The target was the phage transcriptional regulator AlpA, from the Terrabacteria group.

Target sequence: MTAAQVPSSGQLLYTINDVTALTRISRSTIYEHIAAGRLKVVRIGRAVRITRGELERWISDLEERGGDDIA

Starting antibody Fv, with each chain numbered sequentially: VH: EVQLVESGGGLVQPGGSLRLSCAASEFTFSDYYMSWVRQAPGKGLEWVSVIYDSGSTYYADSVKGRFTISRDNSKNTLYLQMNSLRAEDTGVYYCARETPYGLDYWGQGTLVTVSS VL: DIQMTQSPSSLSASVGDRVTITCQASQDIDRGLNWYQQKPGKAPKLLIFDADILYTGVPSRFSASGSGTDFTFTISSLQPEDIATYYCHQDYSYPETFGQGTRLEIK

Predicted structure:
């Protein structure tokens, strides 16, 4: 039986630090959005992750709303 | 705003049992981890236990085997069943909402006194 | 278990003073460190989380820094309403642990 090789280059889960690096949005602002329910997270034990799909949705939502939430 | 209200504290003899309740309102209770934290009179804070949204649980070593944290999401209520109580379990018991950004809301606490 | 050691245990300062409290973890906890204020007879209140992020509604005179094992909490200009006991708390690994607390009084 042959298992397909999953490329390691396709990141599916992002840490909060990953999101700051990708977007240049501060940790403080990201946590503000998490607390407000505007950015959904997945908790795996103590780990906090943002799915790729949620990250893409969140970025799209930020573009649509202007920039008030990113000051 | 988020509200957490503890109840069920009281005076109990060593070896006895108590069940604490924490009624939650103004947030989606089932989405959050919930914790118990206690404080002996005149002393500092001691983390006791957490229960996940999934139902998974963790305990401080000092209470493991004697205390059971549980939740009823249909009643928005957190519980702490305390068995085999000891004098050192005396204190104020707080429930708190556990988030990726700390314990952001706390109840007012309920006093448990374990004394002969 | 990760022990959290706060210094000092108690502190007396004047209104307007800069106050500094430190917290040391017995092992690396990255940024998994929070700070709470507890006034007598009241539940603790979250002030700072993730080592240095101010919780919403907390006055800007409160700040913190650190990562790894050494953490610092600062009140830039002490106010009378800041009389309280302050706790650090690690939520990096179970069991979660608190420092023993720092009791702050006004001279």
């Amino acid at each position: 039986m042959t298992a397909a090789q999953v490329p390691s280059s396709g990141q599916l889960l992002y840490t909060i630090n990953d999101v700051t690096a990708l977007t240049r949005i501060s940790r403080s602002t990201i946590y503000e959005h998490i607390a407000a329910g505007r950015l959904k997270v997945v908790r795996i034990g103590r780990a906090v992750r943002i799915t790729r799909g949620e990250l893409e949705r969140w970025i799209s939502d930020l573009e649509e709303r202007g920039g008030d939430d990113i000051a | 705003e988020v509200q957490l209200v503890e109840s069920g504290g009281g005076l109990v003899q060593p070896g006895g049992s108590l069940r604490l309740s924490c009624a939650a309102s103004e947030f989606t209770f089932s989405d959050y981890y919930m914790s118990w934290v206690r404080q002996a009179p005149g002393k500092g804070l001691e983390w006791v236990s957490v229960i996940y949204d999934s139902g998974s649980t963790y305990y401080a070593d000092s209470v493991k085997g004697r205390f059971t944290i549980s939740r009823d999401n249909s009643k928005n209520t957190l519980y702490l069943q305390m068995n085999s109580l000891r004098a050192e379990d005396t204190g104020v018991y707080y429930c708190a909402r556990e988030t990726p950004y700390g314990l952001d809301y706390w109840g007012q606490g309920t006093l448990v006194t374990v004394s002969s | 278990d990760i022990q959290m050691t706060q210094s000092p245990s108690s502190l007396s300062a004047s209104v307007g003073d800069r106050v500094t409290i430190t917290c040391q973890a017995s092992q690396d906890i990255d940024r998994g460190l929070n700070w709470y204020q507890q006034k007598p007879g009241k539940a603790p209140k979250l002030l700072i989380f993730d080592a240095d992020i101010l919780y919403t509604g907390v006055p800007s005179r409160f700040s913190a820094s650190g990562s790894g094992t050494d953490f610092t909490f600062t009140i830039s200009s002490l106010q009378p309403e800041d009389i309280a006991t302050y706790y650090c708390h690690q939520d990096y690994s179970y069991p979660e642990t608190f420092g023993q607390g720092t009791r702050l009084e006004i001279k």

Every structure and every verdict on binding here came from a prediction, and none from an experiment.

## Mutant 1

Heavy Y101G + light R31H was less likely to bind than the starting design, by the model. Heavy Tyr101, in CDR-H3, had rested against Tyr31 and Ala35 on a target helix, and glycine kept neither contact. Light His31 still touched target Arg27, without the clash of like charges that arginine had brought. Any such relief was probably outweighed by losing the ring, and the starting design remained the template.

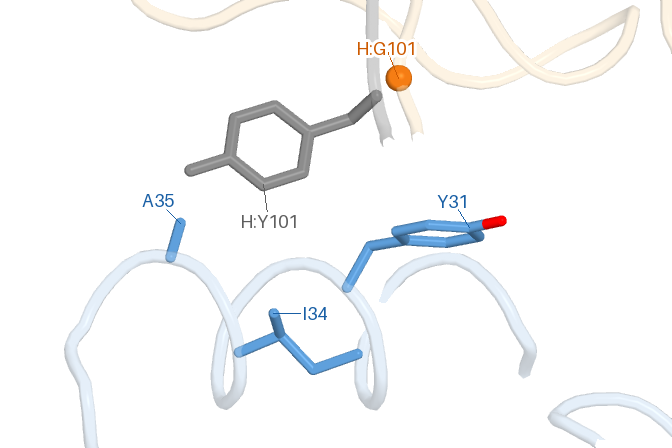
Heavy Y101G beside target Tyr31, Ile34 and Ala35, with the old side chain gray, the new one orange and the target's residues blue. Dashes in these pictures mark polar contacts in a single prediction; some don't hold up in repeat predictions, and the text doesn't count them.

## Mutant 2

Heavy E98D + light D30E was superior by the score and became the template. In CDR-H3, heavy Glu98 had formed a backbone hydrogen bond with target Arg43 and a salt bridge with target Arg46. The shorter aspartate kept both and added a salt bridge to Arg43, while heavy Tyr33 and light Asp50 gained hydrogen bonds. Light position 30 made no lasting contact either way, so one acid serving two arginines seemed the likelier explanation.

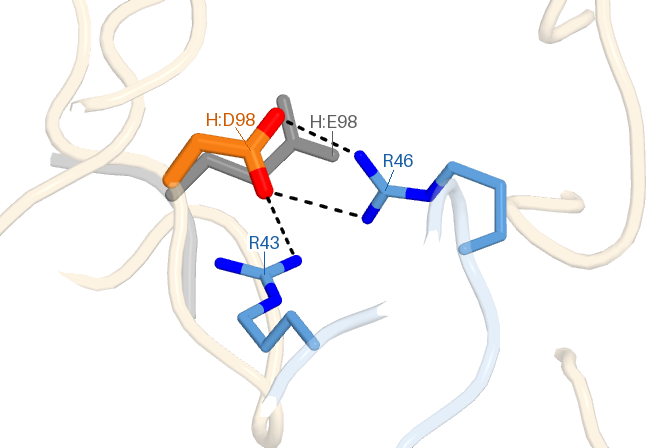
Heavy E98D with target Arg43 and Arg46.

## Mutant 3

Heavy D98E + T99S was expected to hurt. The restored glutamate bridged only to target Arg43, and the hydrogen bonds just gained by heavy Tyr33 and light Asp50 disappeared. Heavy position 99 only grazed the target as threonine or serine. This suggested that the acid's length mattered at heavy 98, and the template kept aspartate.

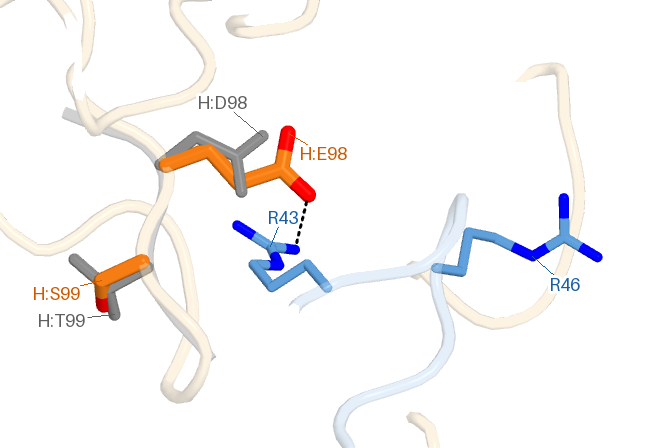
Heavy D98E + T99S near target Arg43 and Arg46.

## Mutant 4

By the model, light I53A + D91E was far less likely to bind. Light Ile53, in CDR-L2, had lain across Arg27, Ser28 and Tyr31 of the target helix, which alanine was too short to reach. In CDR-L3, light Glu91 kept the salt bridge to target Arg46 but lost aspartate's backbone hydrogen bond. Two parts of the interface were disturbed at once, so either edit could have been responsible.

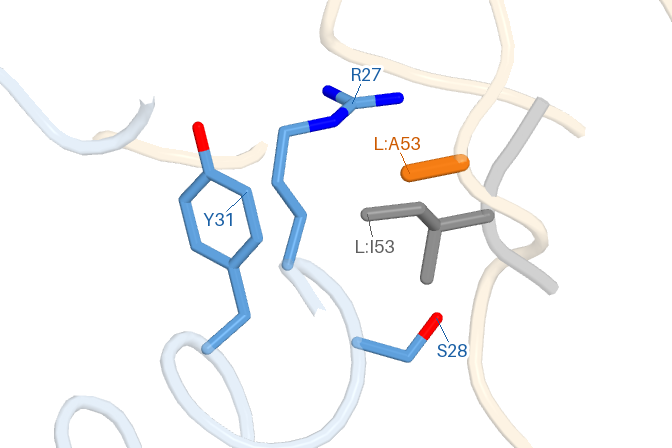
Light I53A opposite target Arg27, Ser28 and Tyr31.

## Mutant 5

Light Y94W + E96W proved inferior by the score. These CDR-L3 positions had held target Arg46, light Tyr94 through packing and a hydrogen bond, and light Glu96 through a salt bridge. Both tryptophans leaned on the arginine, but neither polar interaction survived. Aromatic bulk was apparently a poor substitute for partners that complemented its charge.

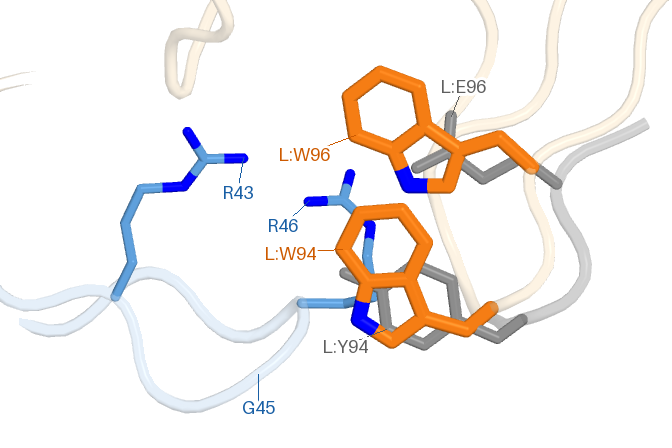
Light Y94W + E96W around target Arg43, Gly45 and Arg46.

## Mutant 6

Heavy T99G + light I53S was expected to hurt badly. Heavy Gly99 gained a backbone hydrogen bond to target Arg43, but neighboring heavy Pro100 stopped packing against that residue. Light Ser53 merely brushed target Arg27 and Tyr31, where isoleucine had sat snugly. A small side chain at light 53 had again accompanied a steep decline, hinting that the helix needed nonpolar cover, though glycine may also have unsettled CDR-H3.

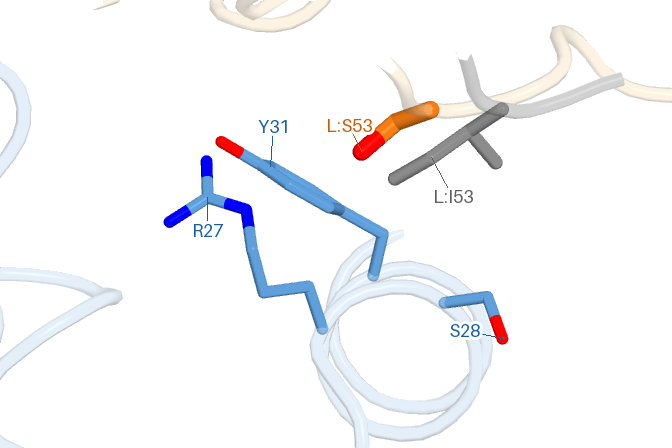
Light I53S facing target Arg27, Ser28 and Tyr31.

## Mutant 7

The pair heavy T99S + light E96Q was far inferior by the score. Heavy Ser99 hardly touched the target, much like threonine. Light Gln96, similar in size to glutamate but uncharged, lost hold of target Arg46, and heavy Asp98 and light Asp91 lost their salt bridges to it too. A few new contacts elsewhere did not compensate. Light Glu96 plausibly held the arginine where the other acids could reach it.

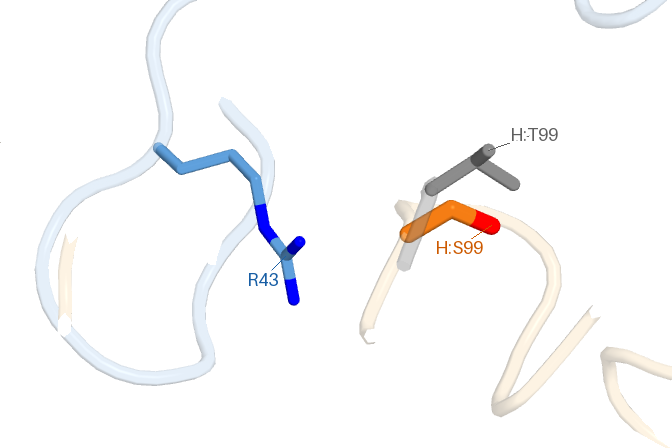
Heavy T99S next to target Arg43.

## Mutant 8

Heavy T99S + P100V was more likely to bind, by the model, and both edits entered the template. Heavy Val100 packed against Arg43 and Val48 on the target's strands, as proline had, and heavy Ser99 stayed peripheral. Heavy Tyr101 gained a hydrogen bond to the backbone of target Ala35, while light Asp50 lost one to target Arg27. Removing proline's constraint may have let CDR-H3 settle better, but the contacts barely explained the gain.

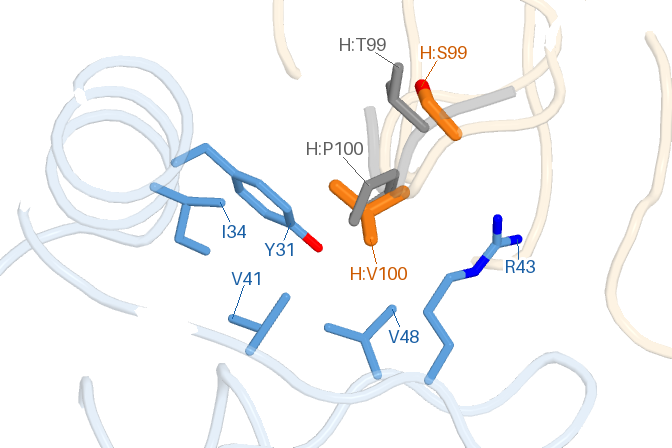
Heavy P100V + T99S among target Tyr31, Ile34, Val41, Arg43 and Val48.

## Mutant 9

With heavy Y52N + light I53Y, the design was far less likely to bind, by the model, which could not place it reliably on the target. Heavy Tyr52, in CDR-H2, had covered target Gly45, and light Ile53 had fitted against the target helix. Asparagine may have offered too little surface, or tyrosine too much bulk, but there were no trustworthy contacts to decide between them.

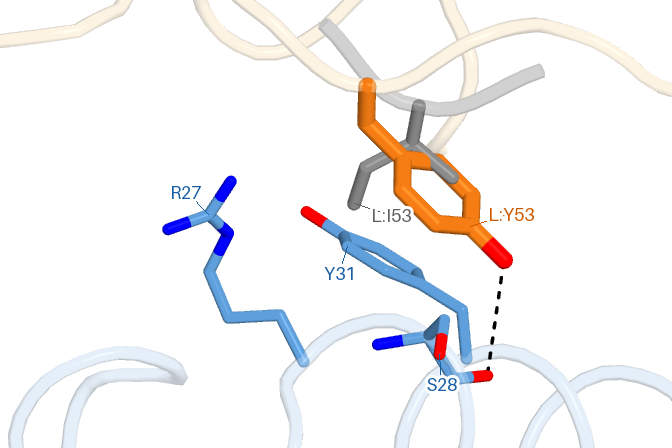
Light I53Y with target Arg27, Ser28 and Tyr31.

## Mutant 10

Heavy Y33P + light F49L was expected to hurt severely, and its position on the target was uncertain. Heavy Tyr33, in CDR-H1, had packed on target Arg43 and hydrogen-bonded to the backbone of target Gly45. Light Phe49, a framework residue, had met target Tyr31. Both rings were removed, and proline may also have distorted the binder's backbone.

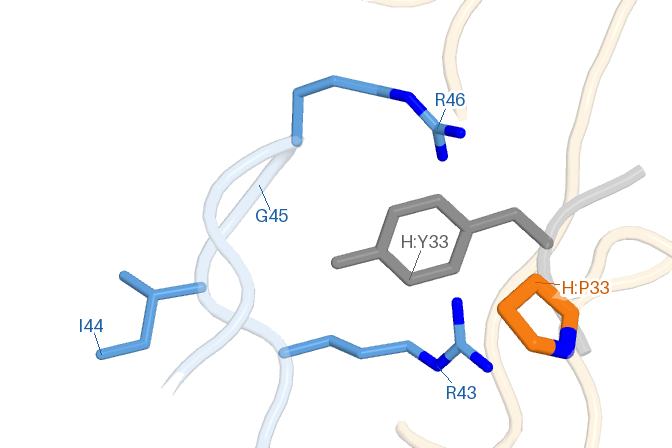
Heavy Y33P near target Arg43, Ile44, Gly45 and Arg46.

## Mutant 11

Heavy Y52W + D98P came out far inferior by the score, again with no dependable binding mode. Proline could not replace the salt bridges from heavy Asp98 to target Arg43 and Arg46, and it restricted a backbone that had hydrogen-bonded to Arg43. That offered a ready explanation, although tryptophan might also have crowded target Gly45, where heavy Tyr52 had rested.

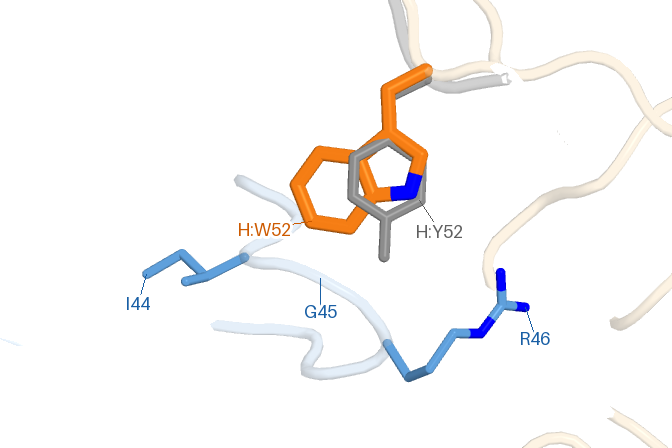
Heavy Y52W laid onto the earlier design's pose, beside target Ile44, Gly45 and Arg46.

## Mutant 12

The model made heavy Y101R + light F49Y less likely to bind. Heavy Arg101 still touched target Tyr31 but gave up tyrosine's packing and hydrogen bond at target Ala35. Light Tyr49 met target Tyr31 just as phenylalanine had. The likelier cost was placing a flexible, positive side chain on a largely nonpolar patch that had suited a ring.

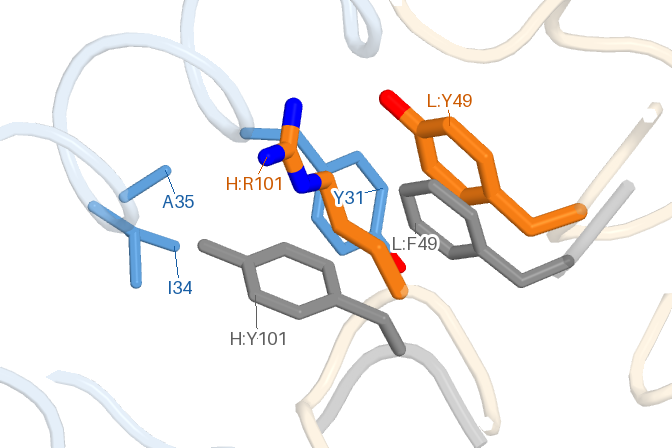
Heavy Y101R + light F49Y by target Tyr31, Ile34 and Ala35.

## Mutant 13

Light Y92H + Y94E was expected to help, and the template took on both edits. Light position 92 only skimmed target Arg46 before and after. Light Glu94 preserved tyrosine's packing against that arginine and replaced its hydrogen bond with a salt bridge. Another negative charge beside Arg46 was a plausible source of the gain, though neither edit was tried alone.

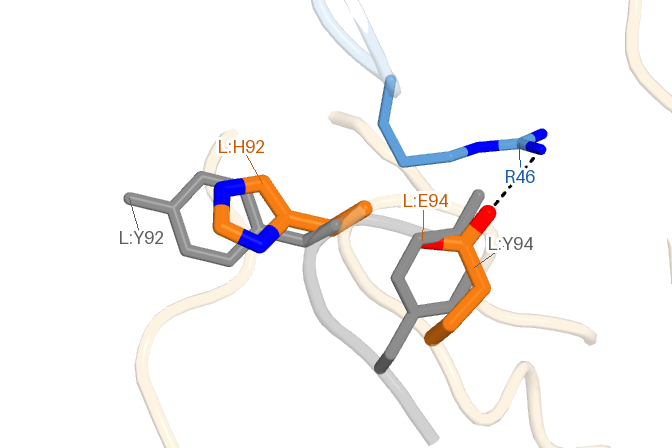
Light Y94E + Y92H with target Arg46.

## Mutant 14

Light I29V + Y55F left the score essentially unchanged, and the template stood. Neither position, in CDR-L1 and CDR-L2 respectively, made steady contact with the target before or after. Trimming a methyl and a hydroxyl there seemed to matter little.

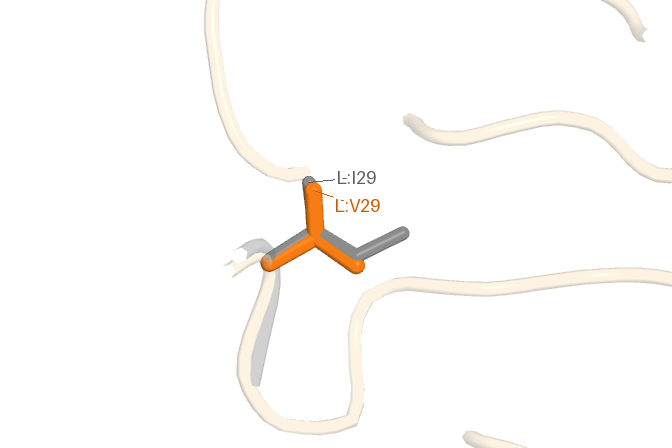
Light I29V, with no target residue close enough to be drawn.

## Mutant 15

Heavy Y101F + light P95I was about as likely to bind as the template, by the model, and was not adopted. Heavy Phe101 lost tyrosine's hydrogen bonds to the backbone of target Tyr31 and Ala35, but packed against both and against target Ile34. Light position 95 stayed out of contact. Light Glu94 let go of target Arg46 while light Asp91 gained a salt bridge to it, suggesting that these acids could share the work.

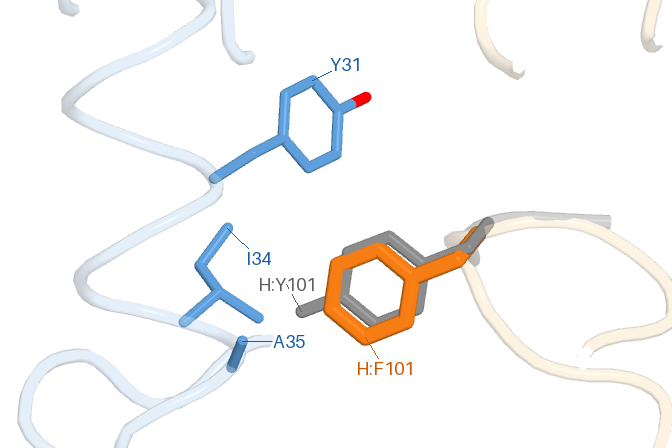
Heavy Y101F against target Tyr31, Ile34 and Ala35.

## Mutant 16

Heavy Y101F + light I29V was expected neither to help nor to hurt, so the template stayed. Phenylalanine again traded hydrogen bonds for contact with target Ile34, and light Val29 remained clear of the target. This second tie implied that the ring at heavy 101 mattered more than its hydroxyl.

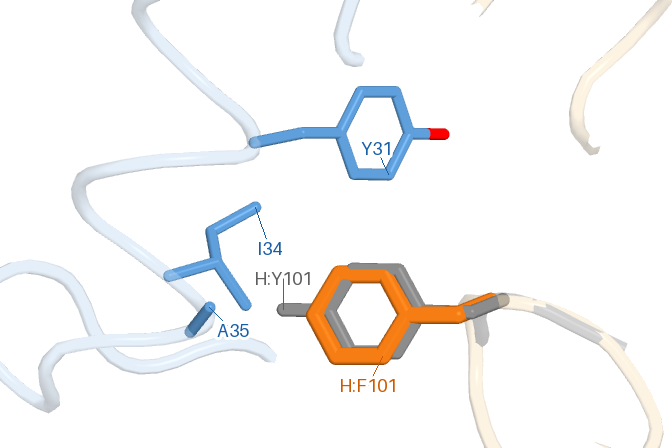
Heavy Y101F alongside target Tyr31, Ile34 and Ala35.

## Mutant 17

Heavy Y33Q + light S93D was markedly inferior by the score. Heavy Gln33 kept the hydrogen bond to target Gly45 and added others to target Arg43 and Arg46, but lost tyrosine's packing on Gly45. Light position 93 stayed marginal, and light Glu94 lost its salt bridge to Arg46. That bridge had been lost before without penalty, so the missing ring seemed the stronger suspect, although the contacts did not fully explain so large a drop.

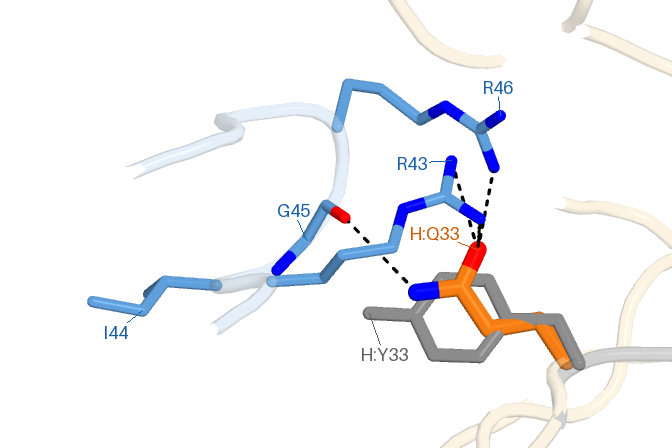
Heavy Y33Q with target Arg43, Ile44, Gly45 and Arg46.

## Mutant 18

Heavy Y33F + light R31G was less likely to bind, by the model. Heavy Phe33 stayed against target Arg43 but lost both the packing and the hydrogen bond at target Gly45. Light Gly31 removed a like charge near target Arg27, along with the packing there. Tyrosine's hydroxyl may have mattered at heavy 33, but either edit could have contributed.

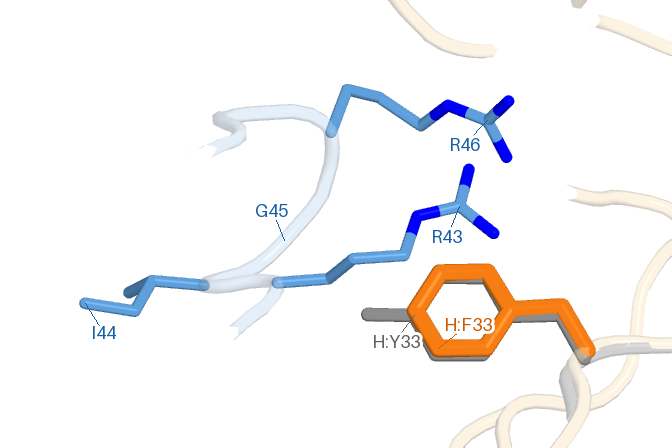
Heavy Y33F beside target Arg43, Ile44, Gly45 and Arg46.

## The overall design and the target's preferences

The best design was mutant 13, which carried heavy E98D + T99S + P100V and light D30E + Y92H + Y94E. It was far superior to the start by the score, and its interface was predicted with confidence.

Final sequence: VH: EVQLVESGGGLVQPGGSLRLSCAASEFTFSDYYMSWVRQAPGKGLEWVSVIYDSGSTYYADSVKGRFTISRDNSKNTLYLQMNSLRAEDTGVYYCARDSVYGLDYWGQGTLVTVSS VL: DIQMTQSPSSLSASVGDRVTITCQASQDIERGLNWYQQKPGKAPKLLIFDADILYTGVPSRFSASGSGTDFTFTISSLQPEDIATYYCHQDHSEPETFGQGTRLEIK

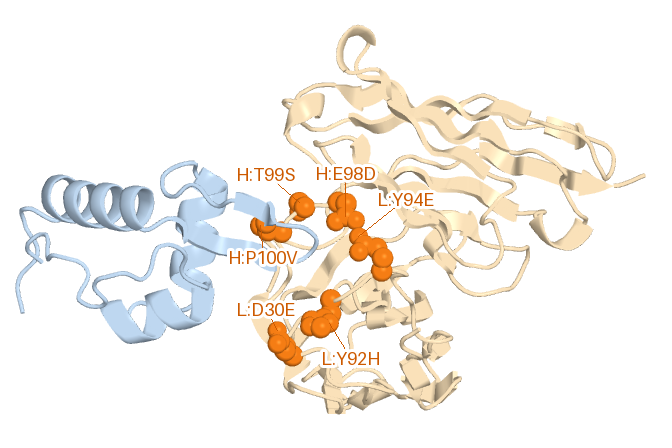
The whole final complex, with the target pale blue, the binder pale orange and side chains that differ from the start as orange spheres.

The predictions favored acids around target Arg43 and Arg46: a short aspartate at heavy 98 that reached both, and glutamates at light 94 and 96 facing Arg46, with light Asp91 alongside. Around these charges they favored tyrosines at heavy 33 and 52 over target Gly45, and valine at heavy 100 against target Arg43 and Val48.

On the target helix, they favored tyrosine or phenylalanine at heavy 101, covering target Tyr31 and Ala35, and isoleucine at light 53, spanning target Arg27, Ser28 and Tyr31. Light Phe49 added packing, while light Asp50 and Asp52, which were never varied, paired with target Arg27.

Because edits came in pairs, these preferences were inferences. The predictions argued against neutralizing light Glu96, shrinking light Ile53, stripping the rings from heavy 33 or 101, and putting proline at heavy 33 or 98. Overall, they favored well-placed negative charges at the target's arginines, with close aromatic and nonpolar packing kept intact around them.